The target is a MutT protein from Actinomycetes, annotated as a DNA mismatch repair protein; the chain shown may be just one domain of it. Its site pairs a stretch of β-sheet with a neighbouring helix, and the binder is a 94-residue miniprotein. Every structure and binding effect described here is computed, and none has been measured.

Target sequence: MPTVEEVSAGGVIVDMSRSDLPVAIIARYNRGGRLEWCLPKGHPEGVESNEQAAEREVEEETGIEGRILTPLGSIDYWFTVPRYRVHKTVHHFLLTATGGYLTIEKDPDHEAVDVAWVPLAELTNRLSFPNERRIAQLAREALPRYLKG

Starting binder: NKKEEKKEVEELLSKFKKEIKKRFGDKVKIVDITAELEGNTAHVQFDLKLKEGMELDEEEIEEIKKELRKIYSEIAEKYENFIIQILTHINPPN

Predicted structure:
Amino acid sequence: MPTVEEVSAGGVIVDMSRSDLPVAIIARYNRGGRLEWCLPKGHPEGVESNEQAAEREVEEETGIEGRILTPLGSIDYWFTVPRYRVHKTVHHFLLTATGGYLTIEKDPDHEAVDVAWVPLAELTNRLSFPNERRIAQLAREALPRYLKG
Amino acid sequence: NKKEEKKEVEELLSKFKKEIKKRFGDKVKIVDITAELEGNTAHVQFDLKLKEGMELDEEEIEEIKKELRKIYSEIAEKYENFIIQILTHINPPN
Repeated sequence: MPTVEEVSAGGVIVDMSRSDLPVAIIARYNRGGRLEWCLPKGHPEGVESNEQAAEREVEEETGIEGRILTPLGSIDYWFTVPRYRVHKTVHHFLLTATGGYLTIEKDPDHEAVDVAWVPLAELTNRLSFPNERRIAQLAREALPRYLKG
Repeated sequence: NKKEEKKEVEELLSKFKKEIKKRFGDKVKIVDITAELEGNTAHVQFDLKLKEGMELDEEEIEEIKKELRKIYSEIAEKYENFIIQILTHINPPN
């Protein structure tokens, strides 16, 4: 049974100008038609690095322009569909917001159906997936070194 | 059958621990490894740390991650009953 490999990059984008340190997250429908809140991510294009893809995909899916601060970790997924096995790797980064406004209108694939700012302290309660909740915790642990000290 | 699923996840974790120690025991140590079941999805989290005295550049760390993914694939393909998700975090040396 062949394995198809996929790579995506995305992350946790924080508006560090606000005291509640909000993070932009997106909503998508899963295969069962349920709405799930998750971190923005997508495939690298052309010769992009994972960092470049994360910045672009975050902007496309949330409307928020950002800059990479540090890697947070990766999530590897394995699942089997009728004709093949999928191995998907998602690289997550911590980003700081540098501009833009929340919108889902920049997403060429129209996969995200909603977007929201969520205070960092509430992020784990809003994310639907355990592994992304751990990424959120890693972001919370990493962020203080980038705040004005 | 929740007991049988929990037993399979514990066996999965044991296999990961064994292979990581066997192939990387001189480079990294496992700080924590946990798993939780949500439906038929096993969410596995590896928190790894470079062993004391190890100073690796970014390329060397990426090679470790690449080899870890080979271990993940070799083990995960034997667990067709689960969707397997693995988060990997390697703490920086410091």

The target's strands contribute L72 through W78, along with R85, H87, T89 and H91, while its helix contributes P130, N131, R133, R134, I135 and L138. At the outset, binder Y72 and I86 rest against target W78, and binder L87 against I75 and N131. Binder D47 forms a salt bridge with R134, and binder H89 touches L138 and hydrogen-bonds to the backbone of L72. All replacements are in the binder, and each mutant is compared with the parent sequence, the best design up to that point.

## Mutant 1: position 87

L87→Y is expected to hurt. The leucine, on the binder's third strand, lies against target I75 and N131, and with tyrosine there the complex cannot be modelled with confidence. A rigid ring with a polar tip may fit this spot poorly.

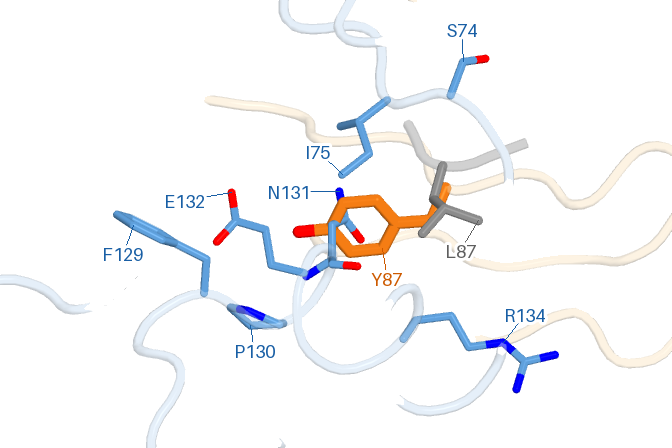
L87→Y overlaid on the parent's pose near target I75, N131 and R134, with the old side chain gray, the new one orange and target residues blue. Each close-up shows one of several predicted models, with close polar atoms joined by dashes; some don't hold up in repeat predictions, and the text doesn't count them.

## Mutant 2: positions 47, 87 and 88

Together, D47→E, L87→F and T88→E are predicted to be harmful. They lengthen the acid that pairs with target R134, put a ring where leucine meets I75, and add a charge beside S74. No reliable pose emerges, and the blame cannot be divided.

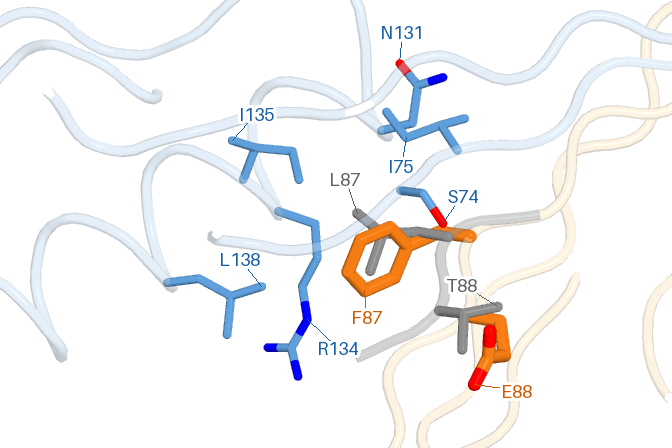
L87→F and T88→E with target S74, I75, N131 and R134.

## Mutant 3: positions 73 and 87

Pairing S73→W with L87→F is expected to hurt. Binder S73, on the second helix, has no lasting contact with the target, and the mutant's placement is uncertain. An aromatic residue at 87 again accompanies a setback, though the bulky tryptophan could also be responsible.

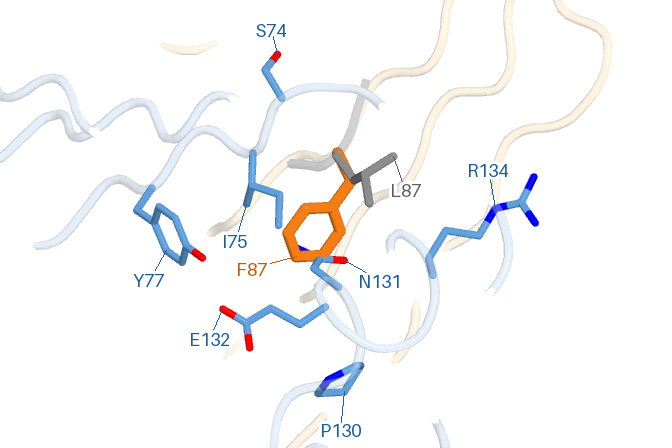
L87→F overlaid on the parent's pose near target I75, N131 and R134.

## Mutant 4: positions 72, 73 and 84

The combination of Y72→M, S73→F and I84→Y is predicted to be harmful. It removes the ring that lies on target W78 and adds rings elsewhere, including at 84, which only grazes W78. Without a trustworthy model of the complex, lost aromatic packing and crowding both remain possible causes.

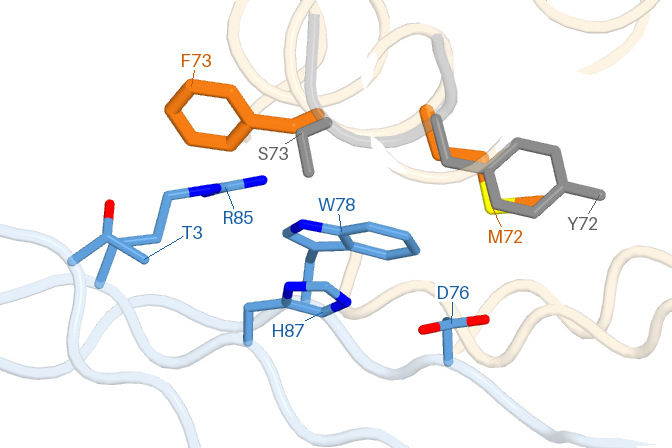
Y72→M and S73→F overlaid on the parent's pose near target D76, W78, R85 and H87.

## Mutant 5: position 76

A76→R is expected to hurt. Binder A76, on the second helix, sits just within reach of target R85, and the arginine mutant finds no convincing pose. A long, positive side chain may be crowded here, or repelled by R85.

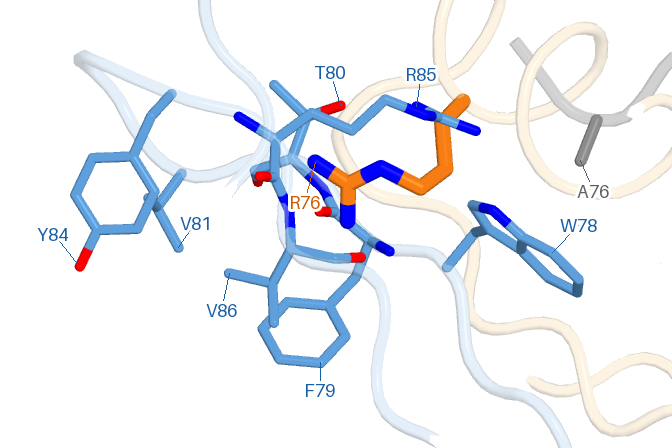
A76→R overlaid on the parent's pose near target W78 and R85.

## Mutant 6: position 65

K65→G is predicted to be helpful. Neither residue at this second-helix position keeps a contact with the target, yet the binder shifts. Binder R69 now meets target T89, I84 settles on W78, and Q85 hydrogen-bonds to N131. The D47 salt bridge to R134 is lost, as is the packing of L87 on N131.

Glycine usually destabilizes a helix, so the benefit is surprising and seems indirect, perhaps a matter of how the helix seats. This mutant becomes the parent sequence.

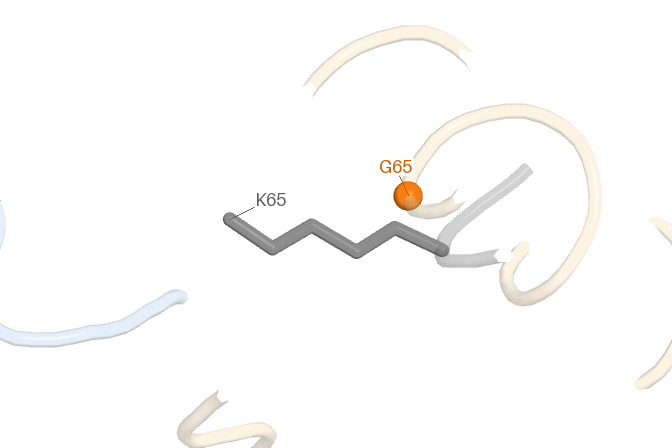
K65→G, with no target residue close enough to be drawn.

## Mutant 7: position 80

E80→N is predicted to be harmless, with no real gain. This loop residue gives up a faint contact with target R85. Elsewhere, binder H43 reaches P130 and R69 reaches H87, while I84 leaves W78. The changes may offset one another, and the parent sequence stays.

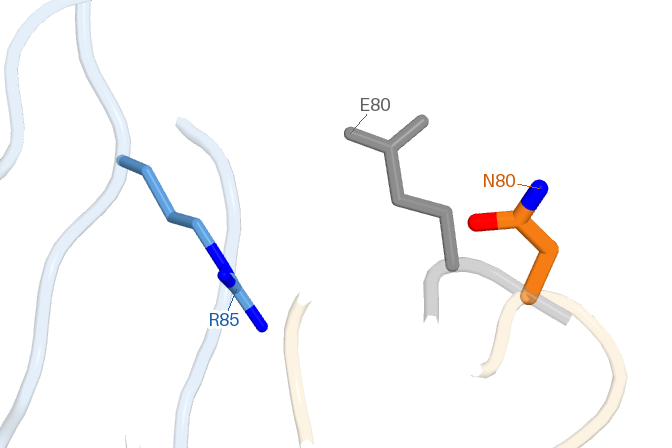
E80→N beside target R85.

## Mutant 8: positions 80 and 88

E80→Q with T88→K is expected to hurt. Binder residue 88 keeps its main-chain hydrogen bond with target S74, but R69 loses T89 and Q85 loses its bond to N131. Since an amide at 80 was tolerated before, suspicion leans toward the lysine, which suits a strand less well than threonine. Neither replacement is tested alone.

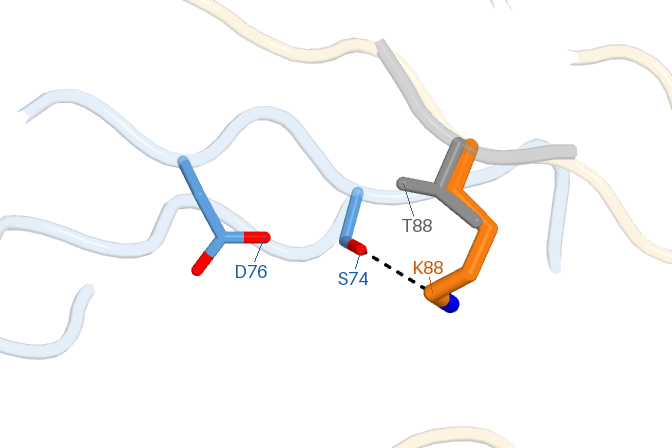
T88→K beside target S74 and D76.

## Mutant 9: positions 45 and 61

Q45→Y and I61→V are jointly expected to help. On the binder's second strand, Q45 both hydrogen-bonds to target R134 and lies against it; tyrosine keeps only the packing. An aromatic face is a good partner for arginine's flat, charged group, which may outweigh the lost bond.

Position 61 stays out of contact, though an indirect role cannot be excluded. Binder H43 gains P130, and S73 gains W78 as I84 loses it. Both replacements are carried forward.

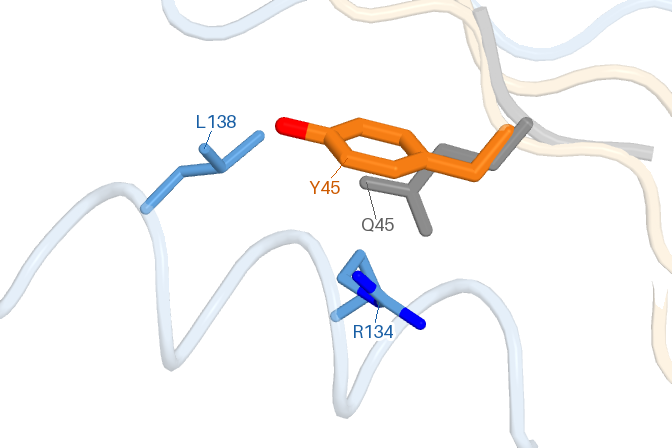
Q45→Y with target R134 and L138.

## Mutant 10: positions 38 and 77

The prediction for E38→D plus E77→K is harmful. Binder E38, on the first strand, rests on target P130, which the shorter aspartate scarcely reaches. At 77, lysine brushes target R85 as glutamate did, but with a like charge. Lost packing, repulsion or both could be at work.

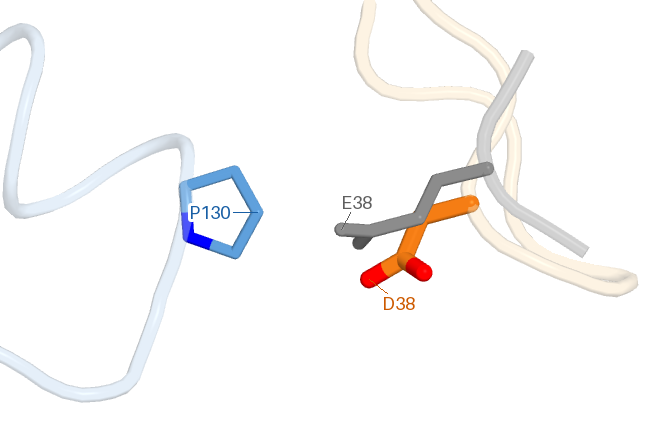
E38→D beside target P130.

## Mutant 11: position 68

L68→A is expected to hurt. Neither side chain holds a contact with the target, and the mutant even adds a hydrogen bond from binder T34 to R134 and packing of L87 on N131. The contacts do not explain the result; leucine may support the binder's own fold.

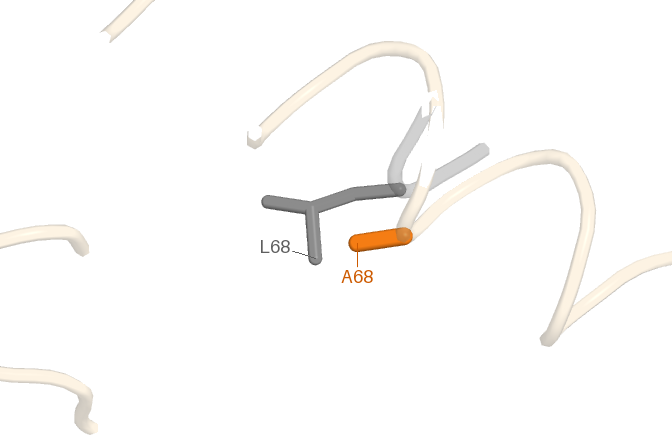
L68→A, with no target residue close enough to be drawn.

## Mutant 12: positions 84 and 86

Trimming the third strand with I84→V and I86→V is predicted to be harmful. Residue 84 still skims target D76, Y77 and W78, and 86 keeps both its main-chain bond with D76 and its contact with W78. Binder E36 even gains a salt bridge to R134. No lost contact accounts for the decline, although valine may fill the space less snugly.

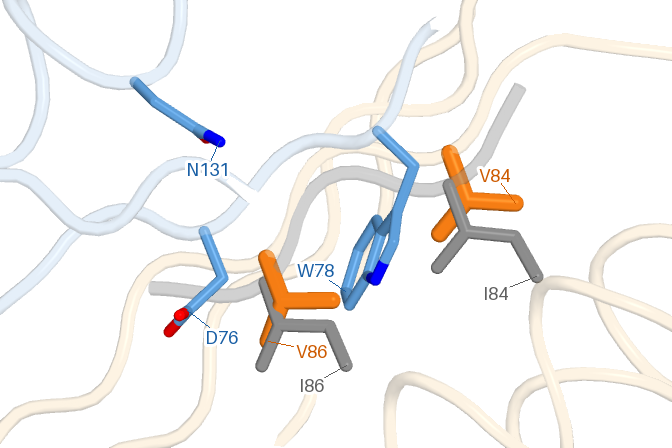
I84→V and I86→V with target D76, W78 and N131.

## Mutant 13: positions 43, 56 and 58

H43→Y, L56→Y and E58→D are together predicted to be helpful. Binder H43, on the second strand, touches target P130, whereas tyrosine extends to N131 as well. Aromatic rings stack well on proline, making this a plausible source of the gain. Positions 56 and 58 lie off the interface, but their share is not separated, and all three enter the parent sequence.

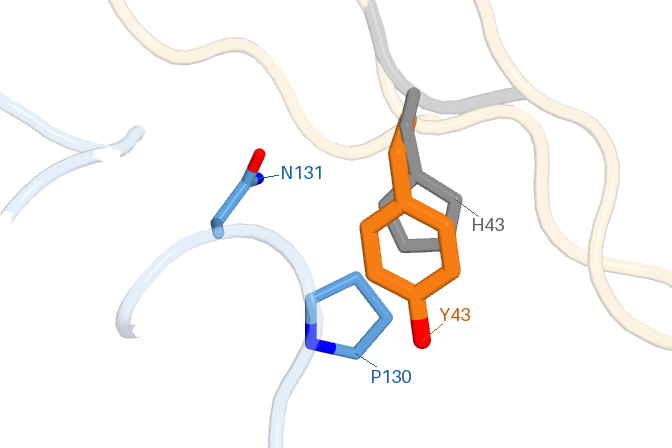
H43→Y with target P130 and N131.

## Mutant 14: position 77

E77→Y is expected neither to help nor to hurt. Binder E77 now lies against target R85, and tyrosine does the same. A ring apparently serves about as well as an acid beside this arginine, and the parent sequence is kept.

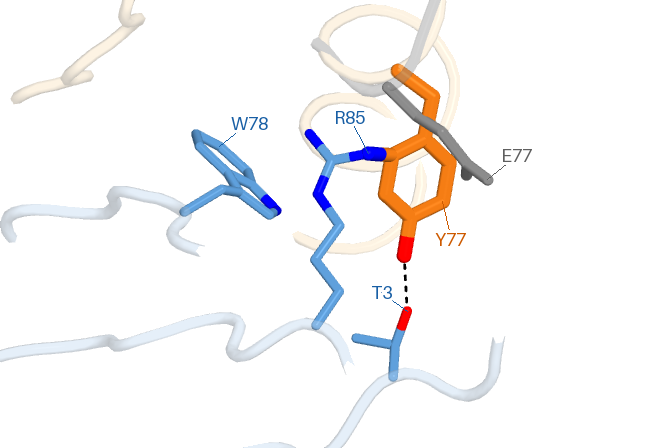
E77→Y with target W78 and R85.

## Mutant 15: positions 32, 69 and 87

D32→N, R69→N and L87→S are expected to hurt badly. In the parent sequence, binder R69 spans target D76, H87 and T89, while L87 nestles against I75, R134 and I135. The mutant docks differently: N69 turns to W78 and hydrogen-bonds with it, S87 makes only glancing contacts, and N32 grazes R134. Shrinking two well-packed side chains at once probably undermines the original pose.

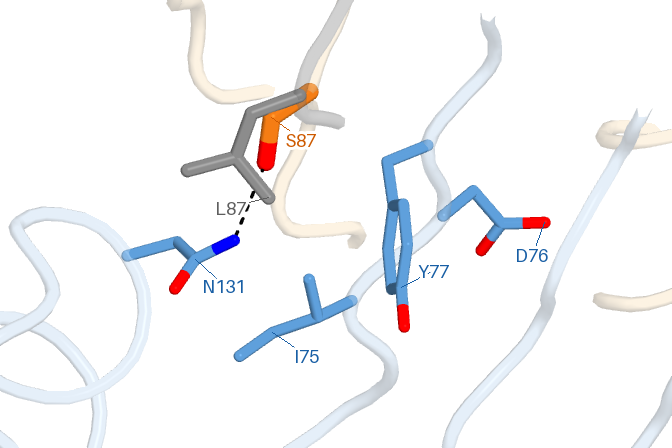
L87→S near target I75, D76, Y77 and N131, with the parent binder overlaid on the new pose.

## Mutant 16: positions 38, 72 and 77

The set E38→D, Y72→R and E77→F is predicted to be very harmful. Binder D38 again all but loses target P130. R72 still touches W78 and turns tyrosine's packing on D76 into a salt bridge, but binder R69 loses its contact with D76. F77 lies on R85 and adds W78.

Because tyrosine was tolerated at 77, positions 38 and 72 are the likelier culprits. The new salt bridge does not rescue the mutant.

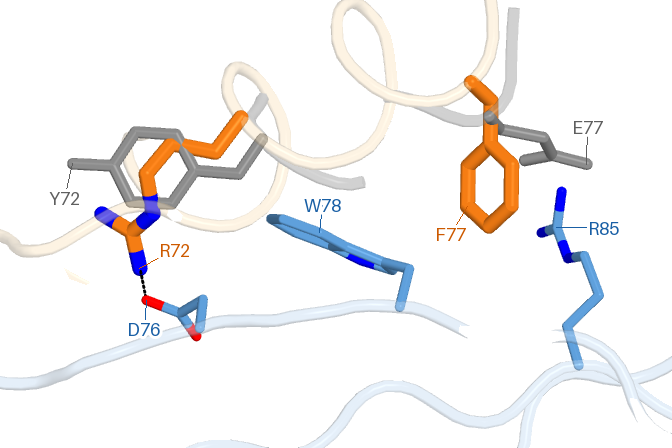
Y72→R and E77→F with target D76, W78 and R85.

## The resulting design

The best design overall is mutant 13, which carries H43→Y, Q45→Y, L56→Y, E58→D, I61→V and K65→G. Its interface is modelled with confidence, and it is predicted to bind far better than the starting binder.

Final binder: NKKEEKKEVEELLSKFKKEIKKRFGDKVKIVDITAELEGNTAYVYFDLKLKEGMEYDDEEVEEIGKELRKIYSEIAEKYENFIIQILTHINPPN

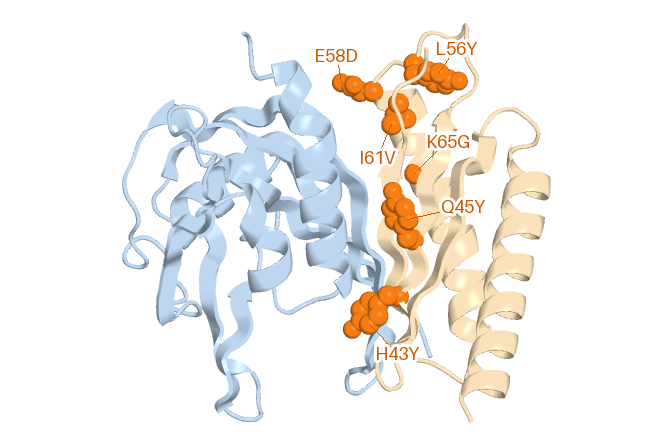
The final complex, with the target pale blue, the binder pale orange and side chains that differ from the start as orange spheres.

## What this target wants

The predictions favor a binder strand that pairs with the target's sheet, through main-chain bonds from I86 to D76, T88 to S74 and H89 to L72. Along it, they favor leucine at 87 against target I75, R134 and I135, and isoleucines at 84 and 86 near W78, with binder Q85 on Y77 and H89 on L138.

Facing the target's helix, the favored design has tyrosines at 43 and 45, covering P130, N131 and R134, and a glutamate at 38 long enough to reach P130. Facing the sheet, it has R69 across D76, H87 and T89, an aromatic Y72 and a small A76 on W78, and glutamate or tyrosine at 77 beside R85. Away from the interface, glycine at 65 and leucine at 68 are preferred.

The predictions argue against tyrosine at 87 and arginine at 76. On evidence from combined replacements only, they also disfavor phenylalanine or serine at 87, shorter side chains at 38 and 69, loss of the ring at 72, and a charge at 88. Throughout, close packing appears a better guide than added salt bridges.